# Minibinder mutations against ribosomal protein bS6

A tryptophan, with its broad indole ring, stood out among the strand residues of the binding site on the target, small ribosomal subunit protein bS6. The starting design was a helical minibinder of 83 residues. None of these binders was made or assayed, so every structure and outcome here is computed.

Target sequence: MEKVMNSYESLFIVDLSNGEDAAKETVTKFTTLIAENGEIIDVADWGKRHLAYPINDMNEGYYTVVTFKAPADFIAELDRLFNIDEAIMRKLVIRLEHEPTAKPAVAEPIAEAAEETAEAPVAAEAAADAE

Starting binder sequence: SSSLTAEEILKKAEREIDKLLEEAEKNPDDSSSKFSKLLEIYFSATDEIENNDEDSPKEKEEALKKLDKMFDKALEALKKIFQ

In silico complex, binder last:
Amino acid sequence: MEKVMNSYESLFIVDLSNGEDAAKETVTKFTTLIAENGEIIDVADWGKRHLAYPINDMNEGYYTVVTFKAPADFIAELDRLFNIDEAIMRKLVIRLEHEPTAKPAVAEPIAEAAEETAEAPVAAEAAADAE
Amino acid sequence: SSSLTAEEILKKAEREIDKLLEEAEKNPDDSSSKFSKLLEIYFSATDEIENNDEDSPKEKEEALKKLDKMFDKALEALKKIFQ
Repeated sequence: MEKVMNSYESLFIVDLSNGEDAAKETVTKFTTLIAENGEIIDVADWGKRHLAYPINDMNEGYYTVVTFKAPADFIAELDRLFNIDEAIMRKLVIRLEHEPTAKPAVAEPIAEAAEETAEAPVAAEAAADAE
Repeated sequence: SSSLTAEEILKKAEREIDKLLEEAEKNPDDSSSKFSKLLEIYFSATDEIENNDEDSPKEKEEALKKLDKMFDKALEALKKIFQ
């Protein structure tokens, strides 16, 4: 039986108390886990950002957003592994109701907004549609 | 940039978050990253508040607290929209 693949987006924030290299190892751990159990569509590496207020007494966190496809039963395992990893300060997974489609949202002039902010998040939207 | 106060920056961020959430509800098959769009709004507002010359450090601190609450509420709203 083939497993049904659903689309998901996850935000997770990694603790920087052990340095940026350790945080990148944690990011790689979870992106590798996702790639082994599904298909990564996009990884938006926001990197190290200061926190407006401390989370668990930390002033900085390492922010990553992953868009991926996976079987639903993997999501419970992903959530479990997020919960037991002490380096994860915050995590959230949402199930997307859609598959990437050719240019569904491009009617809006996203390129004009991206012109003011030439950052990675626009690339995620373009990667979903720009082929 | 312009000399926006922290309160003006918060109102701008609130409008942008409300638009993001409204668009997410209306276009659930939009492939764009919702978390990345939210992070863009949040980090832009944080930078603007920290860098403005109109407000005292205490006013900036209070504004950043409000911004964090807006961010947390936006995360919960996205979770509710997409389960």

In the starting model, binder helix 2 lay against the target's strands. Binder F35 sat among target E9, S10, L11, V65, L92 and I94, while binder S36, L39, E40 and F43 surrounded the target's tryptophan, W46. Helix 3 reached from target Y53 to R90, L92 and I94. Each round mutated the running best and was compared with it, beginning with the starting design.

## Round 1: positions 29 and 65

Mutating D to Y at position 29 and K to M at position 65 left predicted binding about the same. In the binder's loop, D29 had grazed target H98, whereas the tyrosine rested against target E97. M65, in helix 3, only brushed target A52. The binder shifted and its L64 left target Y53, so small gains and losses may have cancelled. Neither mutation was kept.

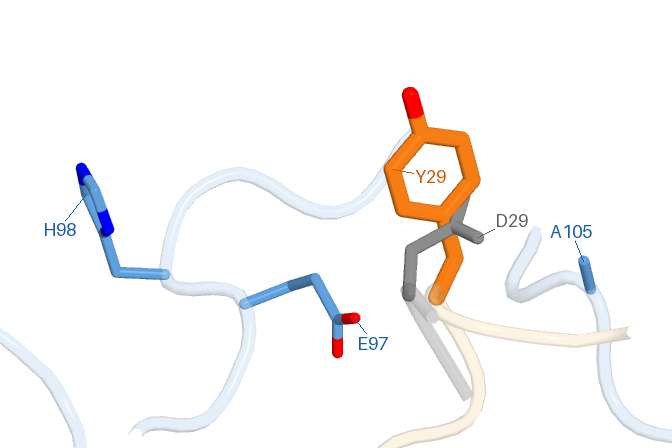
D to Y at position 29 near target E97 and H98, with the old side chain gray, the new one orange and target residues blue. Each close-up shows one of several predicted models, with close polar atoms joined by dashes; the text goes by what most predictions agree on, which may be fewer bonds.

## Round 2: positions 35, 39 and 61

With F to Y at position 35, L to M at position 39 and E to W at position 61, the binder was predicted to bind far worse. It had no reliable placement on the target. All three original residues had been in the interface: F35 in its largely nonpolar patch, L39 against target W46 and Y63, and E61 against target Y53, with a backbone hydrogen bond. Any of these changes could have been responsible, and all were dropped.

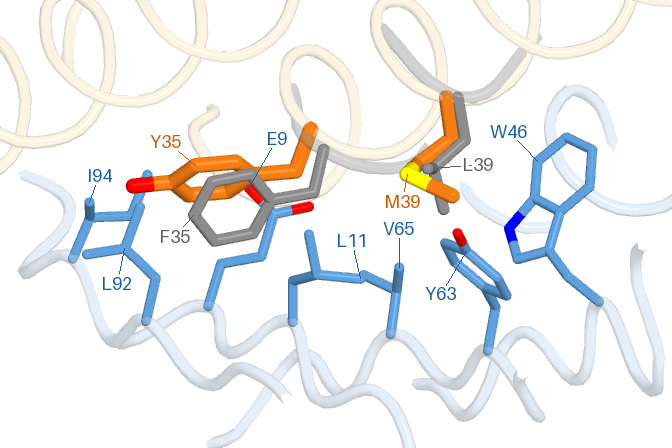
F to Y at position 35 and L to M at position 39, overlaid on the earlier pose beside target L11, W46, Y63 and V65.

## Round 3: positions 29 and 35

The modelled interface deteriorated after D to E at position 29 and F to W at position 35, and neither was retained. The tryptophan kept the phenylalanine's neighbours and added a hydrogen bond to the backbone of target E9. Binder E29 gained a backbone hydrogen bond with target H98 but brought its negative charge close to target E97. In the shifted pose, binder D68 met target A52 and L64 left Y53. Charge repulsion or the bulkier ring may have outweighed the new bonds.

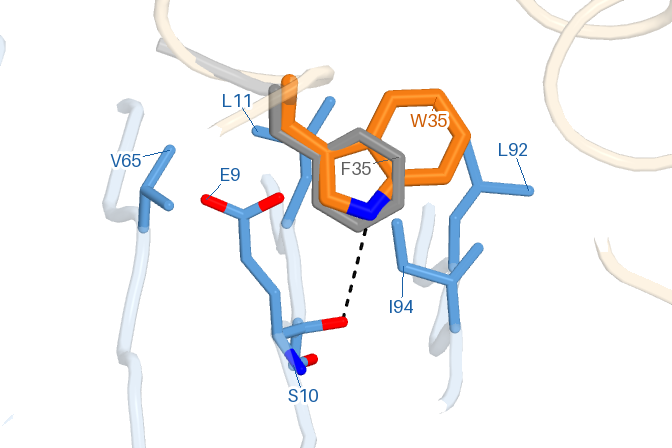
F to W at position 35 among target E9, S10, L11, V65, L92 and I94.

## Round 4: positions 30 and 31

D to E at position 30 and S to G at position 31 made no real difference to predicted binding. Neither acid at loop position 30 held a lasting contact, and glycine gave up only a faint touch on target P100, while binder P28 settled against target E97. These side chains apparently contributed little, and the running best stood.

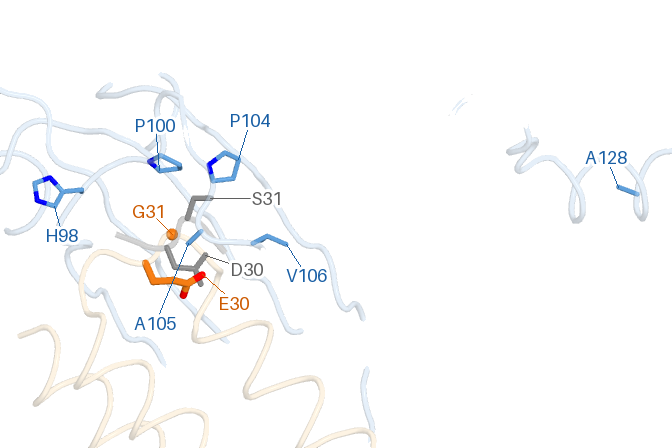
D to E at position 30 and S to G at position 31, with target H98, P100 and P104.

## Round 5: positions 35, 39 and 79

The combination of F to V at position 35, L to F at position 39 and K to S at position 79 was predicted to bind far worse and was discarded. No dependable bound structure emerged. Valine offered less surface to the patch around target L11, phenylalanine added bulk beside target W46 and Y63, and serine lacked the long chain that lysine had laid on target L92. Their effects could not be separated.

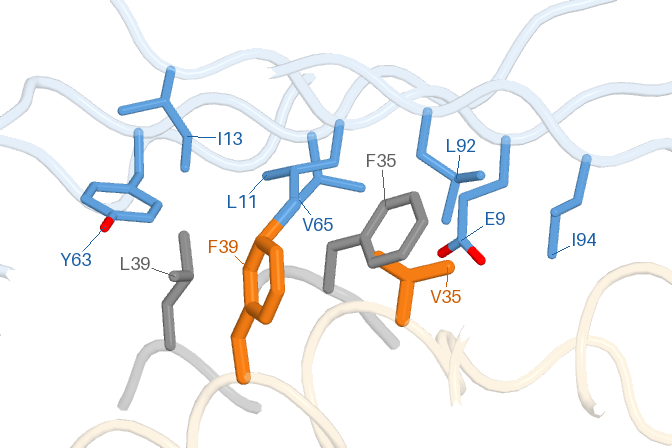
F to V at position 35 and L to F at position 39, with target L11, Y63, V65, L92 and I94.

## Round 6: positions 39 and 64

After L to F at position 39 and L to M at position 64, the modelled interface deteriorated sharply. The leucines had packed against target W46 and Y63, and against target Y53, respectively, but the variant could not be placed with confidence. Since L64 had lost its contact in round 1 at no clear cost, the rigid ring at position 39 seemed the likelier cause. Both leucines stayed.

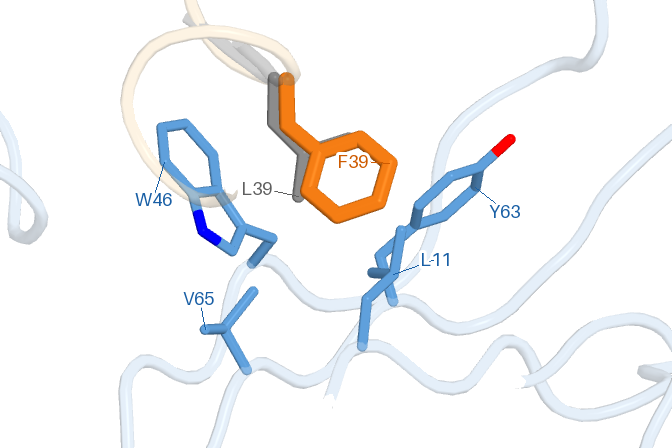
L to F at position 39, overlaid on the earlier pose near target L11, W46, Y63 and V65.

## Round 7: positions 28 and 29

Predicted binding held roughly level with P to E at position 28 and D to Y at position 29. The proline had skimmed target E97, and the glutamate skimmed H98 and E99 instead. This time the binder's tyrosine found no stable partner, suggesting that its contact in round 1 was incidental. The pose moved, binder L64 again left target Y53, and the mutations were not kept.

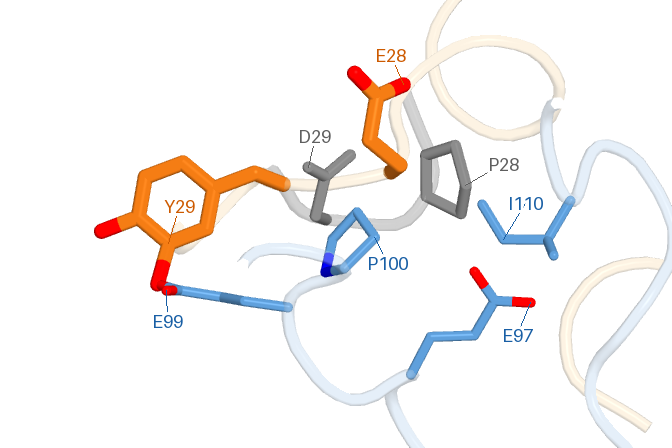
P to E at position 28 and D to Y at position 29 near target E97, E99 and P100, with the old binder overlaid on the new pose.

## Round 8: positions 39, 62 and 68

L to F at position 39, E to A at position 62 and D to H at position 68 gave a binder predicted to bind far worse, and were set aside. Its position on the target was unresolved. E62 and D68, in helix 3, had made no persistent contacts, which again pointed to position 39. Phenylalanine was never tried there alone, but its recurrence suggested that the space beside target W46 and Y63 suited leucine's smaller side chain.

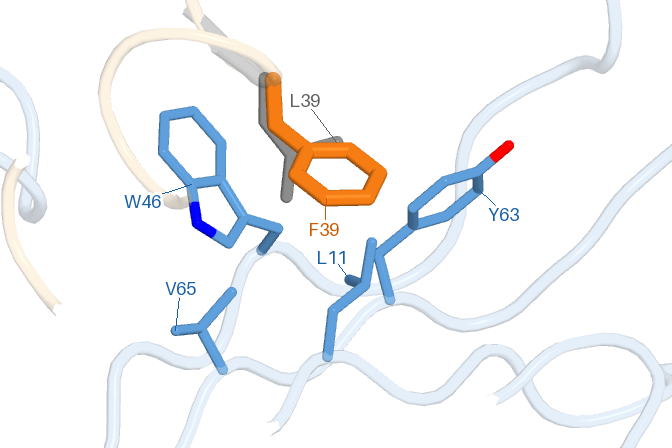
L to F at position 39, superimposed on the earlier pose beside target W46, Y63 and V65.

## Round 9: positions 29, 31 and 40

The modelled interface was about as good as before with D to F at position 29, S to G at position 31 and E to A at position 40. Binder F29 only brushed target E97 and H98, and G31 held no contact. Alanine lost most of the glutamate's packing against target W46, while a shift brought binder D68 onto target Y53. E40 therefore looked dispensable, though the running best was unchanged.

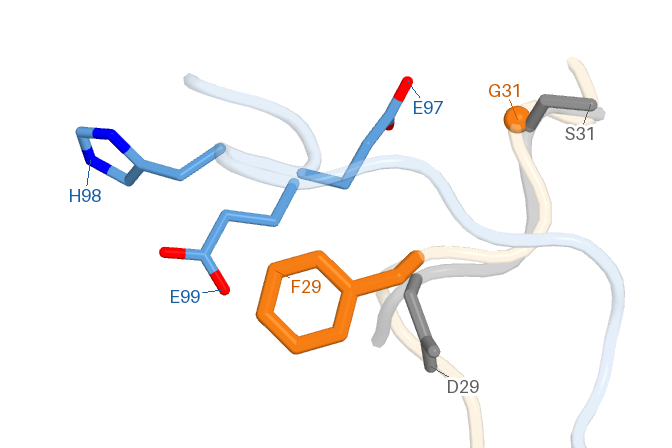
D to F at position 29 and S to G at position 31 near target E97, H98 and E99, with the old binder overlaid on the new pose.

## Round 10: positions 33, 35 and 72

A variant with S to I at position 33, F to Y at position 35 and D to S at position 72 was predicted to bind far worse. It yielded no trustworthy pose and was dropped. Isoleucine could not supply the hydroxyl with which S33 had bonded to target E9, and serine removed an acid near target R90. As in round 2, tyrosine may have pushed a polar group into the nonpolar patch around target V65 and L92.

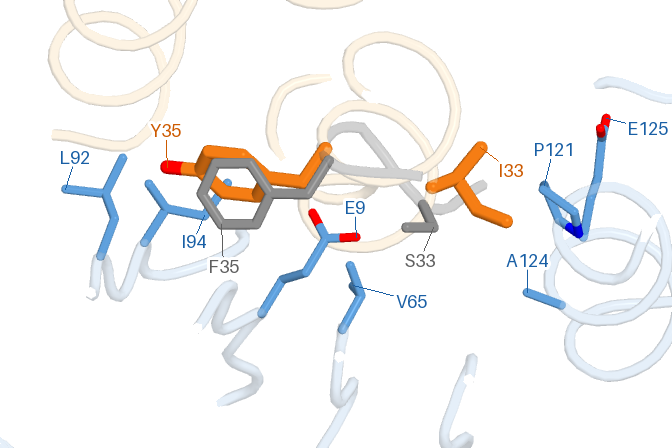
S to I at position 33 and F to Y at position 35, overlaid on the earlier pose with target E9, V65, L92 and I94.

## Round 11: positions 29, 32 and 43

D to Y at position 29, S to R at position 32 and F to R at position 43 made the modelled interface deteriorate severely, and none was kept. No convincing complex formed. Y29 had been tolerated earlier and S32 had no regular partner, but F43 had packed against target W46, R49 and Y63. Replacing that ring with a positive charge beside the target's own arginine was the most plausible cause.

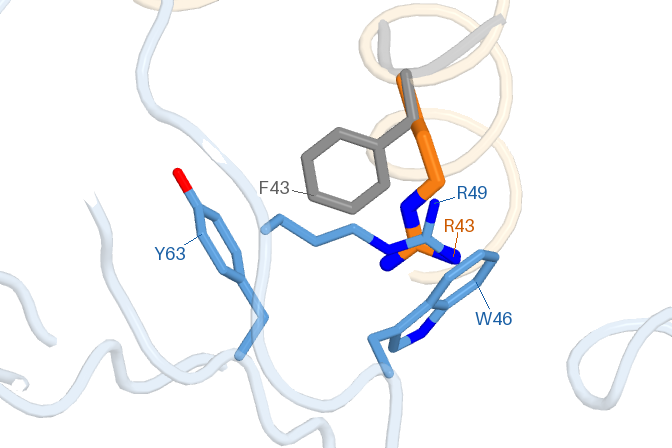
F to R at position 43, overlaid on the earlier pose next to target W46, R49 and Y63.

## Round 12: positions 72 and 79

With D to E at position 72 and K to V at position 79, the binder was predicted to bind better. In helix 3, the aspartate had scarcely reached target R90, whereas glutamate, one carbon longer, formed a salt bridge with it. Valine touched target L92 and I94 only lightly, where lysine had packed on L92. The pose shifted and binder L64 left target Y53. The salt bridge offered the clearest explanation, although the mutations were not tried separately. Both entered the new running best.

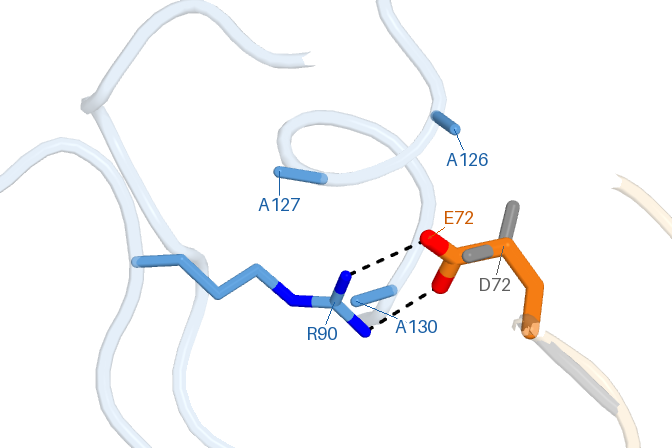
D to E at position 72 beside target R90, with the old binder overlaid on the new pose.

## Round 13: positions 29, 31 and 40

Mutating D to L at position 29, S to I at position 31 and E to W at position 40 gave far worse predicted binding. The original residues had only grazed target H98, L96 and W46, respectively, yet the variant had no reliable pose. Those light contacts did not explain the loss, though a bulky tryptophan may have crowded target W46. The round 12 design remained the running best.

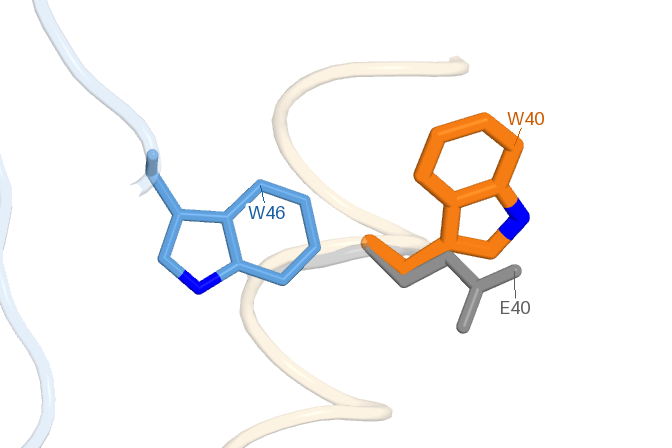
E to W at position 40, overlaid on the earlier pose next to target W46.

## Round 14: positions 34, 71 and 76

The modelled interface deteriorated with K to V at position 34, F to L at position 71 and E to Y at position 76, so these were not adopted. Valine kept the backbone hydrogen bond to target E9 but lost the lysine's packing on target I94, and binder S33 lost its bond to E9. Position 71 made no steady contact either way, and Y76 merely brushed target R90. Binder S36, E40 and L75 gained contacts with target E9, W46 and L11, respectively, which apparently did not compensate.

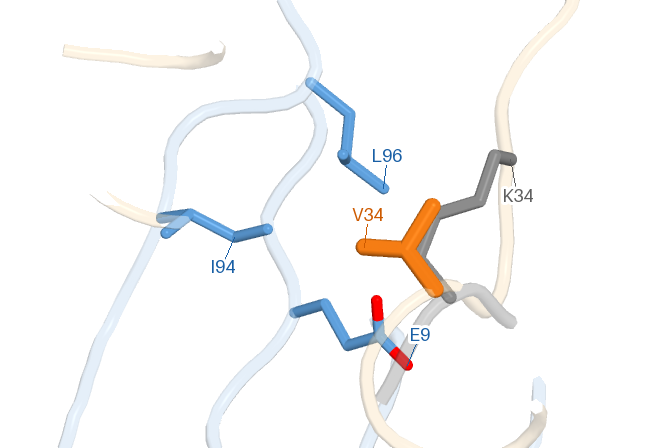
K to V at position 34, with target E9, I94 and L96.

## Round 15: positions 35 and 43

F to V at position 35 together with F to I at position 43 was predicted to bind far worse. Valine still touched target E9, L11 and I94 but lost S10, V65, L92 and the backbone bond to E9. Isoleucine retained target R49 while losing W46 and Y63. As the pose shifted, binder E40 met target W46 and F82 left R95 and L96. The smaller, branched side chains seemed unable to cover the same surface, and both phenylalanines stayed.

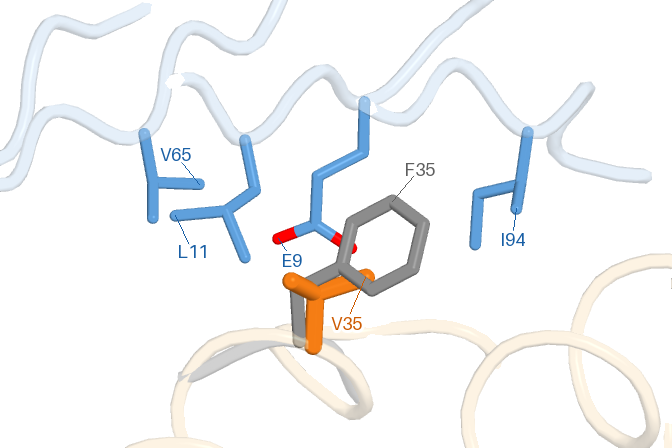
F to V at position 35 near target E9, L11, V65 and I94, with the old binder overlaid on the new pose.

## Round 16: positions 35 and 61

Following F to I at position 35 and E to I at position 61, the modelled interface deteriorated, and the pair was dropped. I35 kept all the phenylalanine's partners, and I61 packed on target Y53, where glutamate no longer held a contact. In the shifted pose, binder E40 and L75 gained target W46 and L11, while F82 lost L96. The contacts did not readily explain the decline; a flat ring may simply have fitted better at position 35.

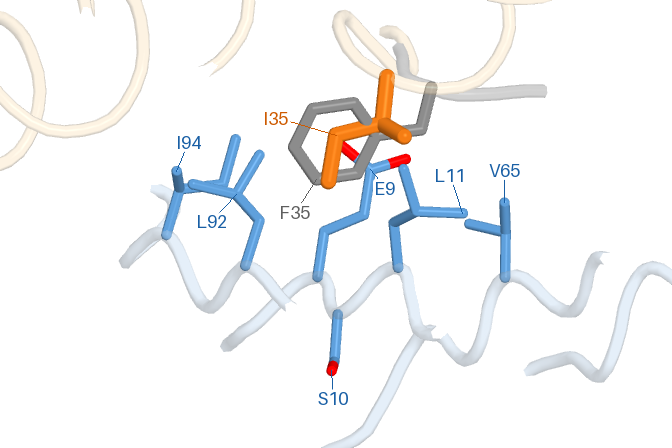
F to I at position 35 among target E9, S10, L11, V65, L92 and I94.

## Round 17: positions 32 and 35

The binder was predicted to bind worse with S to A at position 32 and F to L at position 35. Alanine gave up only a slight touch on target L96. Leucine preserved the backbone bond to target E9 but no longer reached L11 or V65, suggesting that it underfilled the patch. Binder E40 again gained target W46 and F82 lost L96. Neither mutation was carried forward.

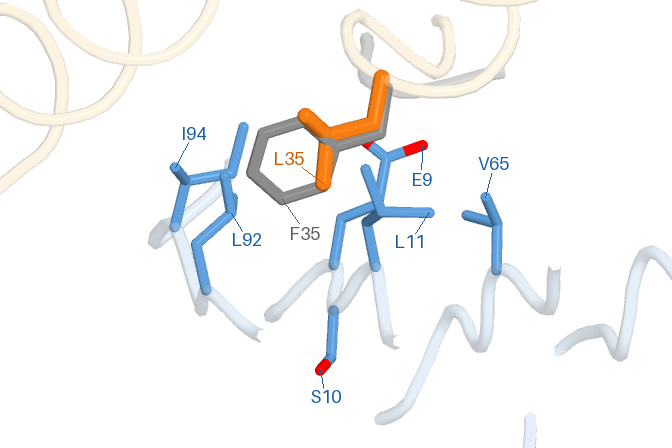
F to L at position 35, with target E9, L11, V65, L92 and I94.

## Round 18: positions 4, 16 and 36

The modelled interface improved with L to M at position 4, E to L at position 16 and S to N at position 36. Positions 4 and 16 had no steady target contact before or after. Serine 36 had only packed on target W46, whereas asparagine also hydrogen-bonded to it and reached target V65. Elsewhere, binder E72 gained target A52 and F82 lost R95. The longer polar side chain was the likeliest contributor, though it was not isolated. All three mutations joined the running best.

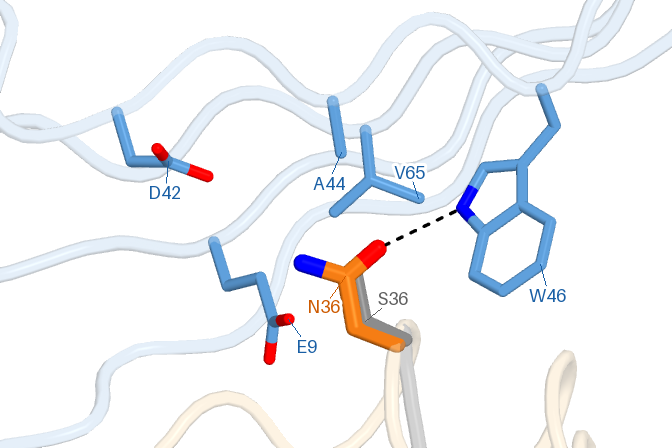
S to N at position 36, with target D42, A44, W46 and V65.

## Round 19: positions 32, 37 and 47

S to G at position 32, K to A at position 37 and D to Y at position 47 were together predicted to bind far worse, and were discarded. The variant could not be placed reliably, although none of the original residues had held a steady target contact. Contacts thus gave no explanation; altered loop flexibility or packing of helix 2 remained possibilities.

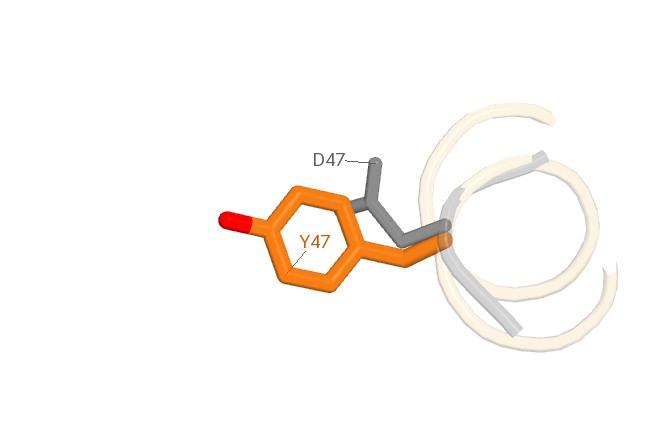
D to Y at position 47, overlaid on the earlier pose, with no target residue close enough to be drawn.

## The final design

The round 18 design was the best overall, with a confidently modelled interface, and was predicted to bind far better than the start. It carried L to M at position 4, E to L at position 16, S to N at position 36, D to E at position 72 and K to V at position 79.

Final binder sequence: SSSMTAEEILKKAERLIDKLLEEAEKNPDDSSSKFNKLLEIYFSATDEIENNDEDSPKEKEEALKKLDKMFEKALEALVKIFQ

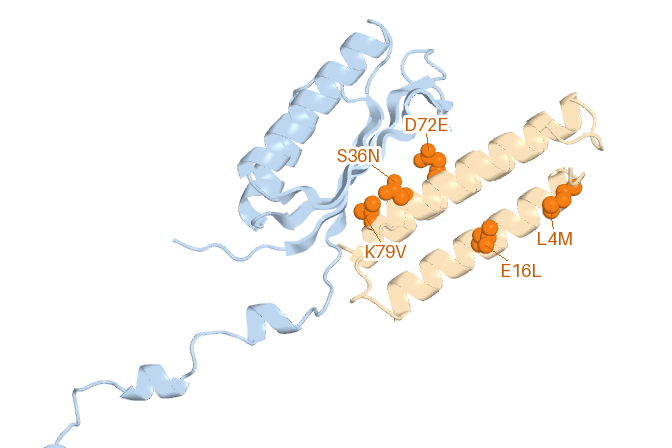
The final complex, with the target pale blue, the binder pale orange and side chains that differ from the start as orange spheres.

## What the predictions favored

Helix 2 carried the core of the interface. The predictions favored phenylalanine at binder position 35, over target L11, V65, L92 and I94; every variant with tyrosine, tryptophan, valine, isoleucine or leucine there fared worse, though always alongside other mutations. Around target W46 and Y63, they favored leucine at position 39 and an aromatic ring at position 43, with asparagine at position 36 hydrogen-bonding to W46. Binder S33 and the backbones of K34 and F35 held target E9.

On helix 3, the preferred design had an acid at position 72 long enough to pair with target R90. Nonpolar L75, V79 and F82 covered target L11, L92 and I94, while binder D68, F71 and E72 rested against target A52.

Changes at loop positions 28 to 31 brought no predicted gain. The results argued against extra bulk at positions 39 and 40, a positive charge facing target R49, an acid close to target E97 and, above all, replacing the phenylalanine at position 35.